# Fitting a nanobody to an arginine-rich surface

How does a binder grip a surface that mixes positive charge with oily patches? Arginine offers a charged tip and a long stem, while hydrophobic side chains offer mainly shape. This site on a bacterial transposase IS200-like domain-containing protein presents both kinds of chemistry across helices, strands and loops.

The target: MVRFRRNLVPGGTYFFTVTLRDRRSRRLTEHIDLLRTSFREVRAAHPFDILAAVVLPEHLHIVLTLPENDADYSGRWKAIKGGFSRALVKSGVPLQKDRRGEYRFWRRRFWEHTIRDEADLETHVNYVHYNPVKHGWVTRVADWPYSSFHRYVRLGWANEEWAADPGEFKDQAFGEPDDP

The starting nanobody: EVQLVESGGGVVQPGRSLRLSCAASGFTLRVYAMHWVRQAPGKGLEWIGNIDDGGFIFYNPSLKSLVTISRDDSTNTLYLQMNSLRAEDTAIYYCARDESDIFFPFGGRYYLDSWGKGTLVTVSS

Predicted complex (target, then binder):
């Protein structure tokens, strides 16, 4: 069981699913260092807190909180996506641009859910950490390296042997093809 | 260029308190986890604690009651408050930037990629 002590504070808390156009890609995990840099650069210029995150080879899930009276998650995602795509091109990965001059790499839209209360937060954090097991990359949550789960364990917020109850997620959408 | 400059060291009497500063330049301090580490004469490095990009603080359990870590994002500065200093607290005190974050794979291991030159604290009557 994952325990939280965080109350929802002023400024929105959101869950996102952000996905590459090519679902067979492994670019997010192959270039995790470039993704990390893009997040850090955007967070320095446009602050937000990351409560939980997981990166799979072709999509990511994240729970984040924006500053008080700031709702511009779209601008932040545009900057993060753009920063990563430009870094890939600079590193030698060929990406093509569309007619608007944007790289054809990310899906155009992302999934968003505004976190409503502590139970909703817990469900989404659990989904984030469970996701690599859901997708069959690993059999244990602790075995996926690109996850905030390890930080939760270090802080004593989660047990290393924690396993999700998949029934917790059956009645809710998380921005994936198998949504109800 | 990434730089970390510690200050506030010096000679201090036992029982006194001291606040050390670490001025960061070339990067935004709040988007990294930041650590304090010390080295007593003739000893190895001793980890004091860290503060992460969300403000969560984790201390070496043996020092937890004696130290407080904080940061000021507006001045890009990290602090270490030390209380009730004893002779064994004589050391060079370093701040260090941690390259790891929630995306870092190795079981949440720390990866201290940039260090200051340190500031000497001498606790002596």
């Amino acid at each position: 069981m994952v325990r939280f002590r965080r109350n929802l504070v002023p400024g929105g808390t959101y869950f996102f699913t952000v996905t590459l156009r090519d679902r067979r890609s492994r670019r997010l995990t192959e270039h995790i260092d470039l993704l990390r840099t893009s997040f850090r650069e955007v967070r320095a210029a446009h602050p937000f807190d990351i409560l939980a995150a997981v990166v799979l080879p072709e999509h990511l899930h994240i729970v984040l909180t924006l500053p008080e009276n700031d709702a511009d998650y779209s601008g932040r995602w545009k900057a993060i996506k753009g920063g990563f795509s430009r870094a890939l091109v600079k590193s030698g990965v060929p990406l093509q641009k569309d007619r608007r001059g944007e790289y054809r790499f990310w899906r155009r839209r992302f999934w968003e859910h505004t976190i409503r209360d502590e139970a909703d937060l817990e469900t989404h954090v659990n989904y984030v950490h469970y996701n690599p097991v859901k997708h069959g990359w690993v059999t244990r949550v602790a075995d996926w390296p690109y996850s905030s789960f390890h930080r939760y364990v270090r802080l004593g917020w989660a047990n290393e042997e924690w396993a999700a109850d998949p029934g917790e997620f059956k009645d809710q959408a998380f921005g994936e093809p198998d949504d109800p | 260029e990434v730089q970390l400059v510690e200050s506030g060291g010096g000679v201090v009497q036992p029982g006194r308190s001291l606040r050390l500063s670490c001025a960061a330049s070339g990067f935004t301090l709040r988007v990294y986890a930041m650590h304090w580490v010390r080295q007593a004469p003739g000893k190895g490095l001793e980890w004091i604690g860290n503060i992460d990009d969300g403000g969560f603080i984790f201390y070496n359990p043996s020092l937890k009651s004696l130290v407080t870590i904080s940061r000021d994002d507006s001045t890009n500065t990290l602090y270490l408050q030390m209380n009730s200093l004893r002779a064994e607290d004589t050391a060079i005190y370093y701040c260090a930037r941690d390259e790891s974050d929630i995306f870092f794979p190795f079981g949440g291991r720390y990866y201290l990629d940039s260090w200051g030159k340190g500031t000497l604290v001498t606790v002596s009557s």

All structures and outcomes here are predictions from a model, with no experimental test behind them. Residues are numbered sequentially along each chain, rather than by an antibody scheme. Each step alters the running best, initially the starting nanobody.

## CDR2 and the middle of CDR3

Q: What does D53R + F56M do in the binder's CDR2 loop?

A: It ranks far worse, and the model cannot place it reliably. Binder Asp53 originally forms salt bridges with target Arg43 and Arg151, while Phe56 rests against target Leu155 and Trp157. An arginine facing arginines plausibly causes repulsion, though its effect cannot be separated from the methionine's.

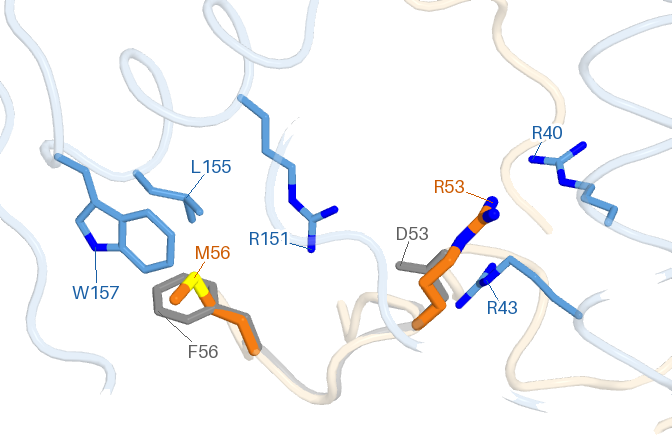
D53R + F56M is overlaid on the earlier pose, with old side chains gray, new ones orange, and target residues including Arg43, Arg151, Leu155 and Trp157 blue. Each close-up shows one of several predicted models, with close polar atoms joined by dashes; the text follows the consensus of the predictions, so the two can differ.

Q: How does I102F, an aromatic substitution in CDR3, fare?

A: It ranks better and becomes the running best. Like the isoleucine, Phe102 contacts target Ile50 and Ser148, but it trades Arg151 for Ala53. The ring may fit well against these hydrophobic strand residues.

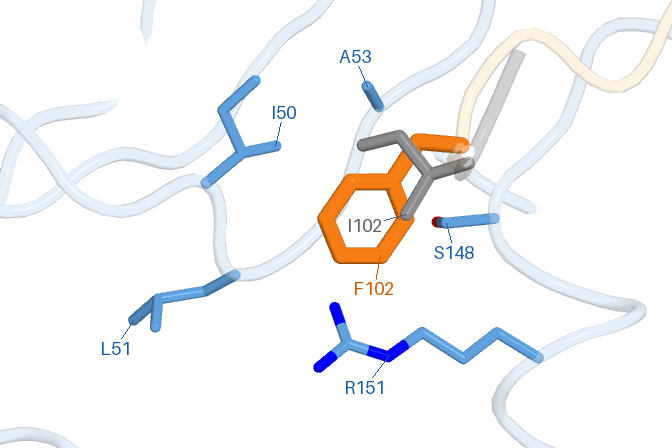
I102F is shown with target Ile50, Ala53, Ser148 and Arg151.

Q: What happens when F56Q puts a polar amide in CDR2?

A: The ranking hardly moves, so Phe56 stays. Its ring lies against target Arg151, Leu155 and Trp157, whereas glutamine keeps only Leu155. Contacts also shift in CDR3, which may compensate, but the ring appears dispensable here.

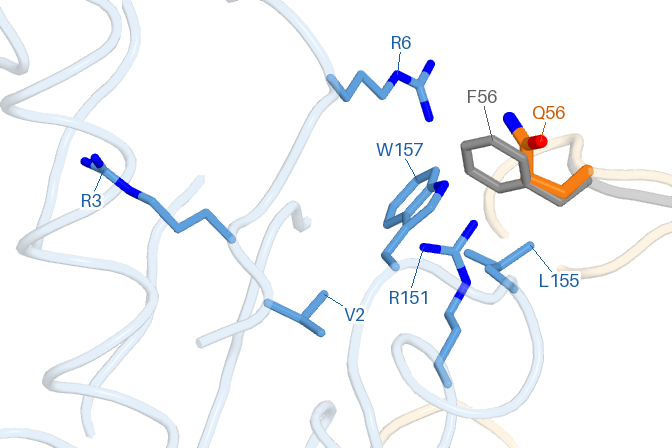
F56Q is shown with target residues including Arg151, Leu155 and Trp157.

Q: What about F58Y + D101S, spanning CDR2 and CDR3?

A: This pair scores about level with the running best and is not kept. Tyr58 adds target Arg154 to the existing Leu155 contact. Ser101 still touches target Arg36 but lacks the aspartate's salt bridges to Arg36 and Arg40. Either gain and loss cancel, or neither matters much.

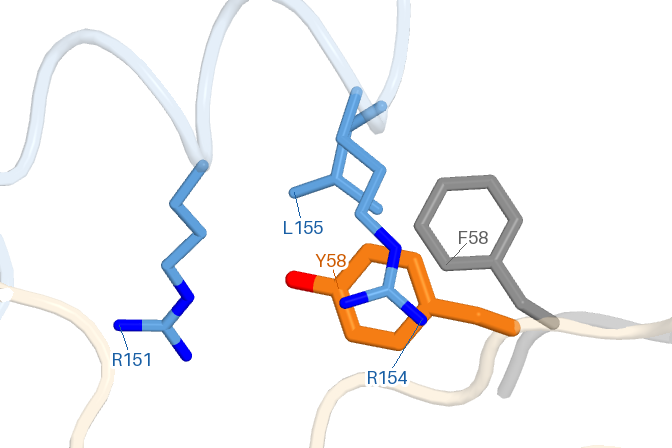
F58Y appears beside target Arg151, Arg154 and Leu155.

## CDR1 and the region around binder Asp53

Q: Does L29I, an exchange of isomers in CDR1, matter?

A: Yes, it is predicted to diminish binding, and Leu29 stays. Neither side chain makes a lasting target contact, so the contacts offer no explanation. Branching closer to the backbone might disturb the loop's shape.

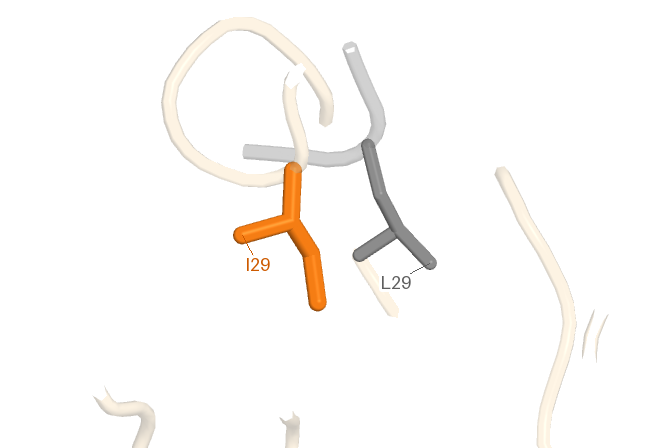
L29I is shown with no target residue near enough to draw.

Q: How does CDR2 respond to D53W + G54W?

A: The variant scores far below the running best and has no dependable bound arrangement. Beforehand, Asp53 pairs with target Arg43, and Gly54 grazes target Arg151. Adjacent tryptophans probably crowd this space, besides removing a charge and glycine's backbone freedom.

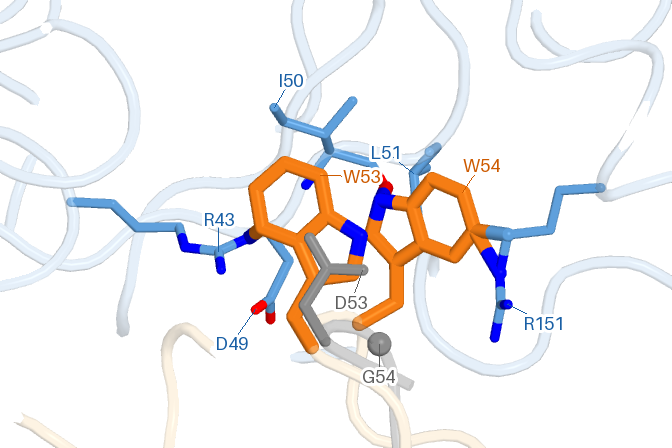
D53W + G54W is shown near target Arg43, Asp49, Ile50 and Arg151.

Q: What follows from D53E + G108L, in CDR2 and CDR3?

A: Predicted binding is much weaker, and the nanobody's placement becomes uncertain. Glutamate retains the charge that Asp53 offers target Arg43, but lengthens its reach. Leucine adds bulk where Gly108 skims target His150 and Arg154. Either could be responsible, so conserving charge is not enough to protect this pair.

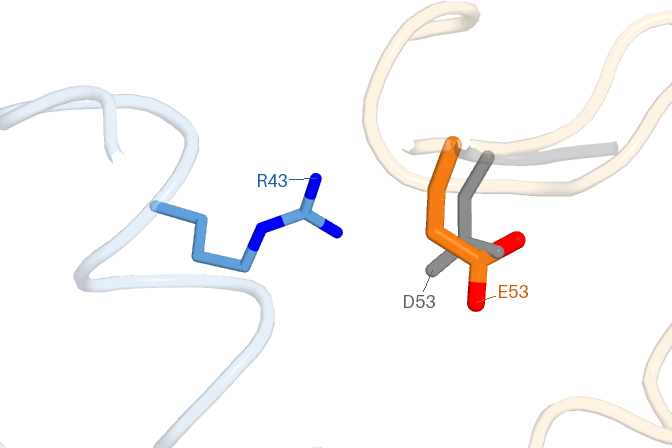
D53E is drawn with target Arg43.

Q: Where does the CDR2 pair G54E + F56L rank?

A: It ranks far worse, without a trustworthy model of the complex, leaving the I102F design as the running best. An acid near target Arg151 looks reasonable, but position 54 may lack room for it. Since position 56 tolerates glutamine, losing Gly54 is the likelier cause, although this step does not isolate it.

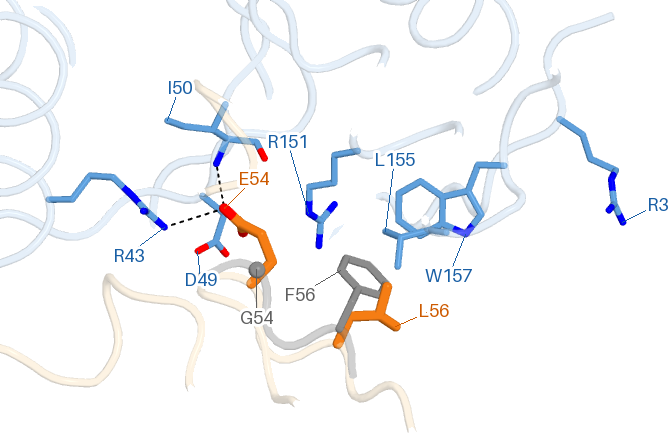
G54E + F56L is shown with target residues including Arg43, Arg151, Leu155 and Trp157.

## The CDR3 and CDR1 faces

Q: What does F102I + F104S, which restores one CDR3 residue and shrinks another, do?

A: It scores above the running best and replaces it. Ile102 keeps the ring's contacts with target Ile50, Ala53 and Ser148, and its backbone now hydrogen-bonds to that of target Ser147. Position 104 only brushes target Pro145 and Tyr146, with serine also grazing Arg36.

This design differs from the start by F104S alone, so serine earns the credit for the gain over the start. Removing a poorly engaged ring may let the loop settle better.

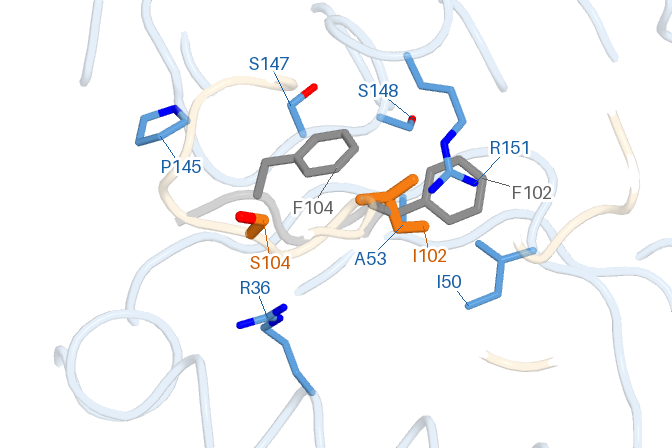
F102I + F104S is shown among target Arg36, Ile50, Ala53, Pro145, Ser147 and Ser148.

Q: How does V31D, which brings an acid into CDR1, fare?

A: It is predicted to bind far more weakly, with no reliable docking, and is dropped. Val31 nestles against target Arg40 and Arg43. Aspartate might seem their natural partner, but this spot probably calls for nonpolar contact with the arginine stems, where burying a charge is costly.

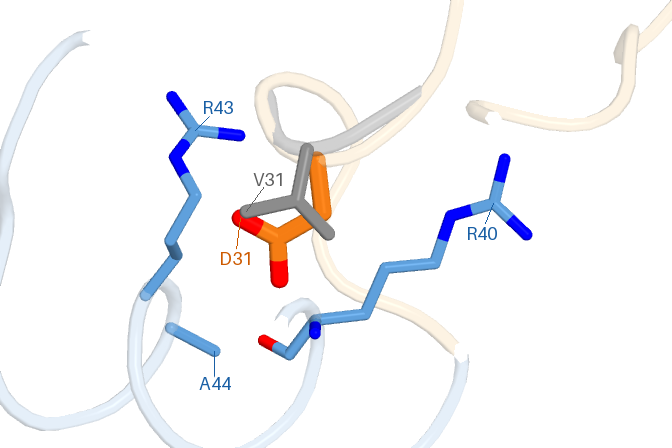
V31D is overlaid on the earlier pose beside target Arg40, Arg43 and Ala44.

Q: What is the effect of R30K + G107E, in CDR1 and CDR3?

A: The pair ranks far worse and cannot be positioned with confidence. Binder Arg30 hydrogen-bonds to the backbone of target Arg43 and Ala44 and leans on Pro47, a pattern lysine may not reproduce. Gly107 lightly touches target Pro145 and His150, where glutamate could strain the loop. The blame cannot be divided.

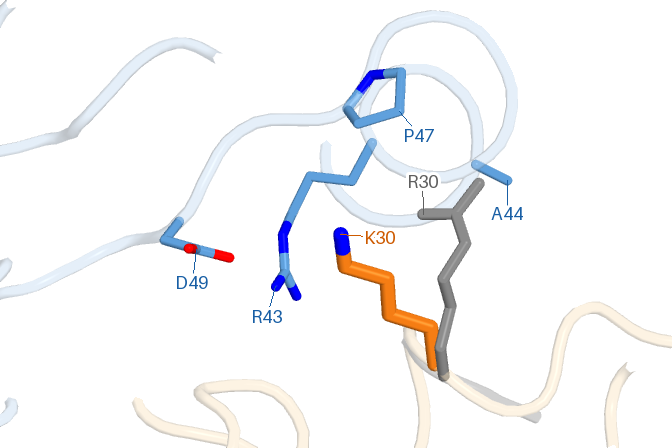
R30K is shown with target Arg43, Ala44, Pro47 and Asp49.

Q: How does CDR3 take D101G + F106Y?

A: The pair is predicted to boost binding and is carried forward. Gly101 gives up the salt bridges to target Arg36 and Arg40, and position 106 has no persistent target contact before or after. Elsewhere, binder Phe103 gains target Tyr146 and binder Pro105 gains target Ile32 and Arg36, while Asp53 loses its salt bridge to target Arg43. Glycine may let the loop pack more closely, though neither substitution is tested alone.

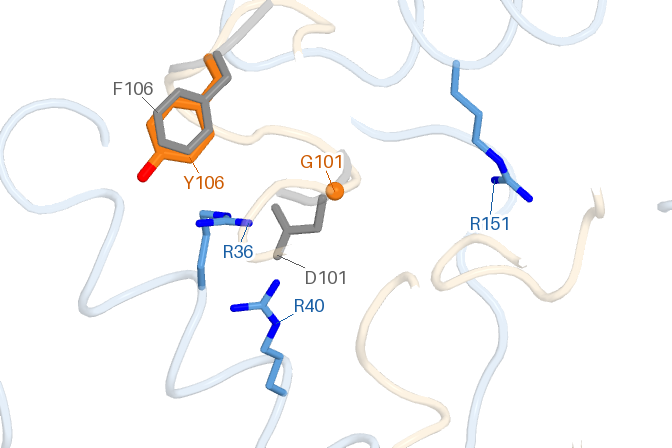
D101G + F106Y appears with target Arg36, Arg40 and Arg151.

Q: What comes of S104F + Y110F, both in CDR3?

A: It scores below the running best and is set aside. Phe104 makes only glancing contacts, and Phe110 loosens the tyrosine's contact with target Arg154. Binder Phe103 also loses target Arg36 and Tyr146, and Pro105 loses target Ile32. A ring at 104 may unsettle its neighbours, but the missing hydroxyl at 110 could contribute.

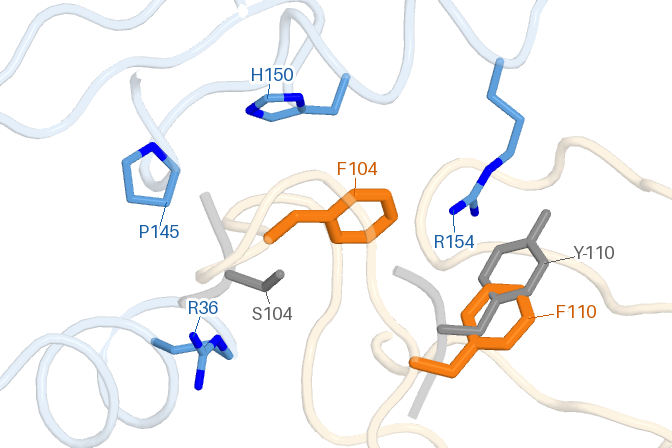
S104F + Y110F is shown with target Arg36, Pro145, His150 and Arg154.

## Along the target helix bearing Arg40

Q: What if V31G removes a CDR1 side chain altogether?

A: The design ranks far worse, so Val31 stays. Glycine keeps the backbone hydrogen bond to target Arg40 but loses valine's packing against Arg40, Arg43 and Ala44. Among other shifts, binder Ser100 loses its hydrogen bond to Arg40. Together with V31D, this suggests that the position needs nonpolar bulk.

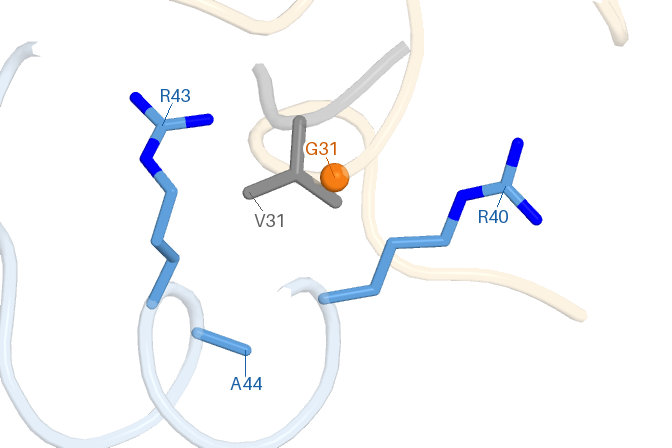
V31G is drawn beside target Arg40, Arg43 and Ala44.

Q: And R30N, next door in CDR1?

A: It is predicted to bind more weakly and is not kept. Asparagine only grazes target Arg43, giving up arginine's hydrogen bonds to the target backbone and its contact with Pro47. Binder Val31 also loses its hydrogen bond to target Arg40. The shorter side chain apparently cannot span the gap.

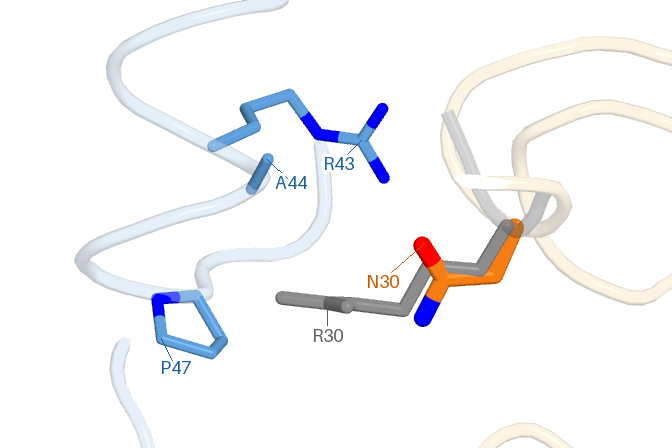
R30N is shown with target Arg43, Ala44 and Pro47.

Q: Where does E99Q + S104Y, in CDR3, land?

A: It ranks worse, leaving the running best unchanged. Glu99 forms salt bridges with target Arg36 and Arg40, whereas glutamine only hydrogen-bonds to Arg40. Tyr104 settles against target Arg36, while binder Phe103 and Pro105 lose their contact with it. Lost charge, competition from the ring, or both could explain the result.

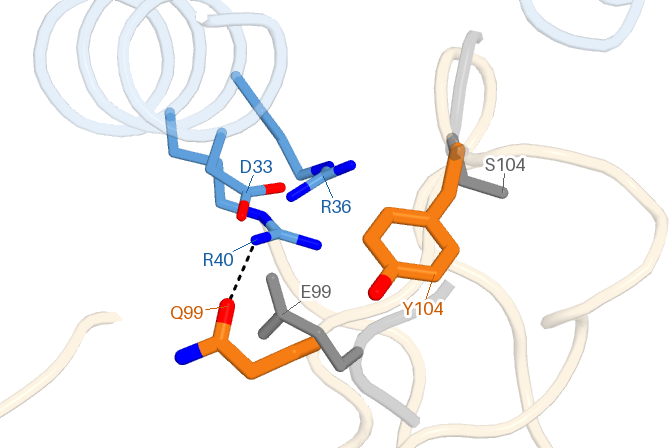
E99Q + S104Y appears with target Asp33, Arg36 and Arg40.

## The interface as a whole

The overall best design carries D101G + F104S + F106Y. It ranks far better than the start, and its interface is predicted with confidence.

Its sequence: EVQLVESGGGVVQPGRSLRLSCAASGFTLRVYAMHWVRQAPGKGLEWIGNIDDGGFIFYNPSLKSLVTISRDDSTNTLYLQMNSLRAEDTAIYYCARDESGIFSPYGGRYYLDSWGKGTLVTVSS

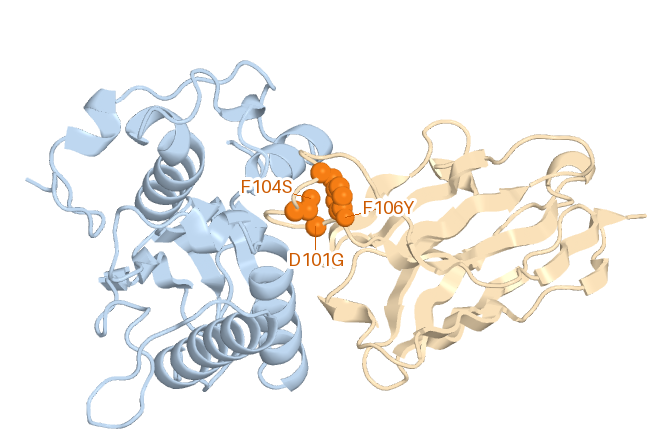
The whole final complex is shown with the target pale blue, the binder pale orange, and side chains that differ from the start as orange spheres.

In CDR1, the predictions favor a long hydrogen-bond donor, Arg30, reaching the target backbone, and a compact hydrophobe, Val31, against the helix. Leucine is preferred to isoleucine at 29, even without steady target contact.

In CDR2, they favor keeping Asp53 and Gly54. Every variant that enlarges either fares far worse, although each carries another substitution too. Binder Asp52 pairs with target Arg151 but is never varied, and position 56 accepts phenylalanine or glutamine.

In CDR3, the favored design sets hydrophobic Ile102 and Phe103 against the target patch containing Phe39, Ile50, Ala53 and Val55, with binder Pro105 packing nearby. Acidic Glu99 meets target Arg36 and Arg40, while Gly108 and Tyr110 engage target Arg154. Small residues at 101 and 104 appear to suit this arrangement.

The predictions argue against charging or removing the side chain at 31 and against shortening Arg30. Less certainly, they disfavor rings at 104 and larger residues in place of Gly107 or Gly108. Despite its positive charge, this surface appears to reward acids only at particular positions, and close nonpolar fit at others.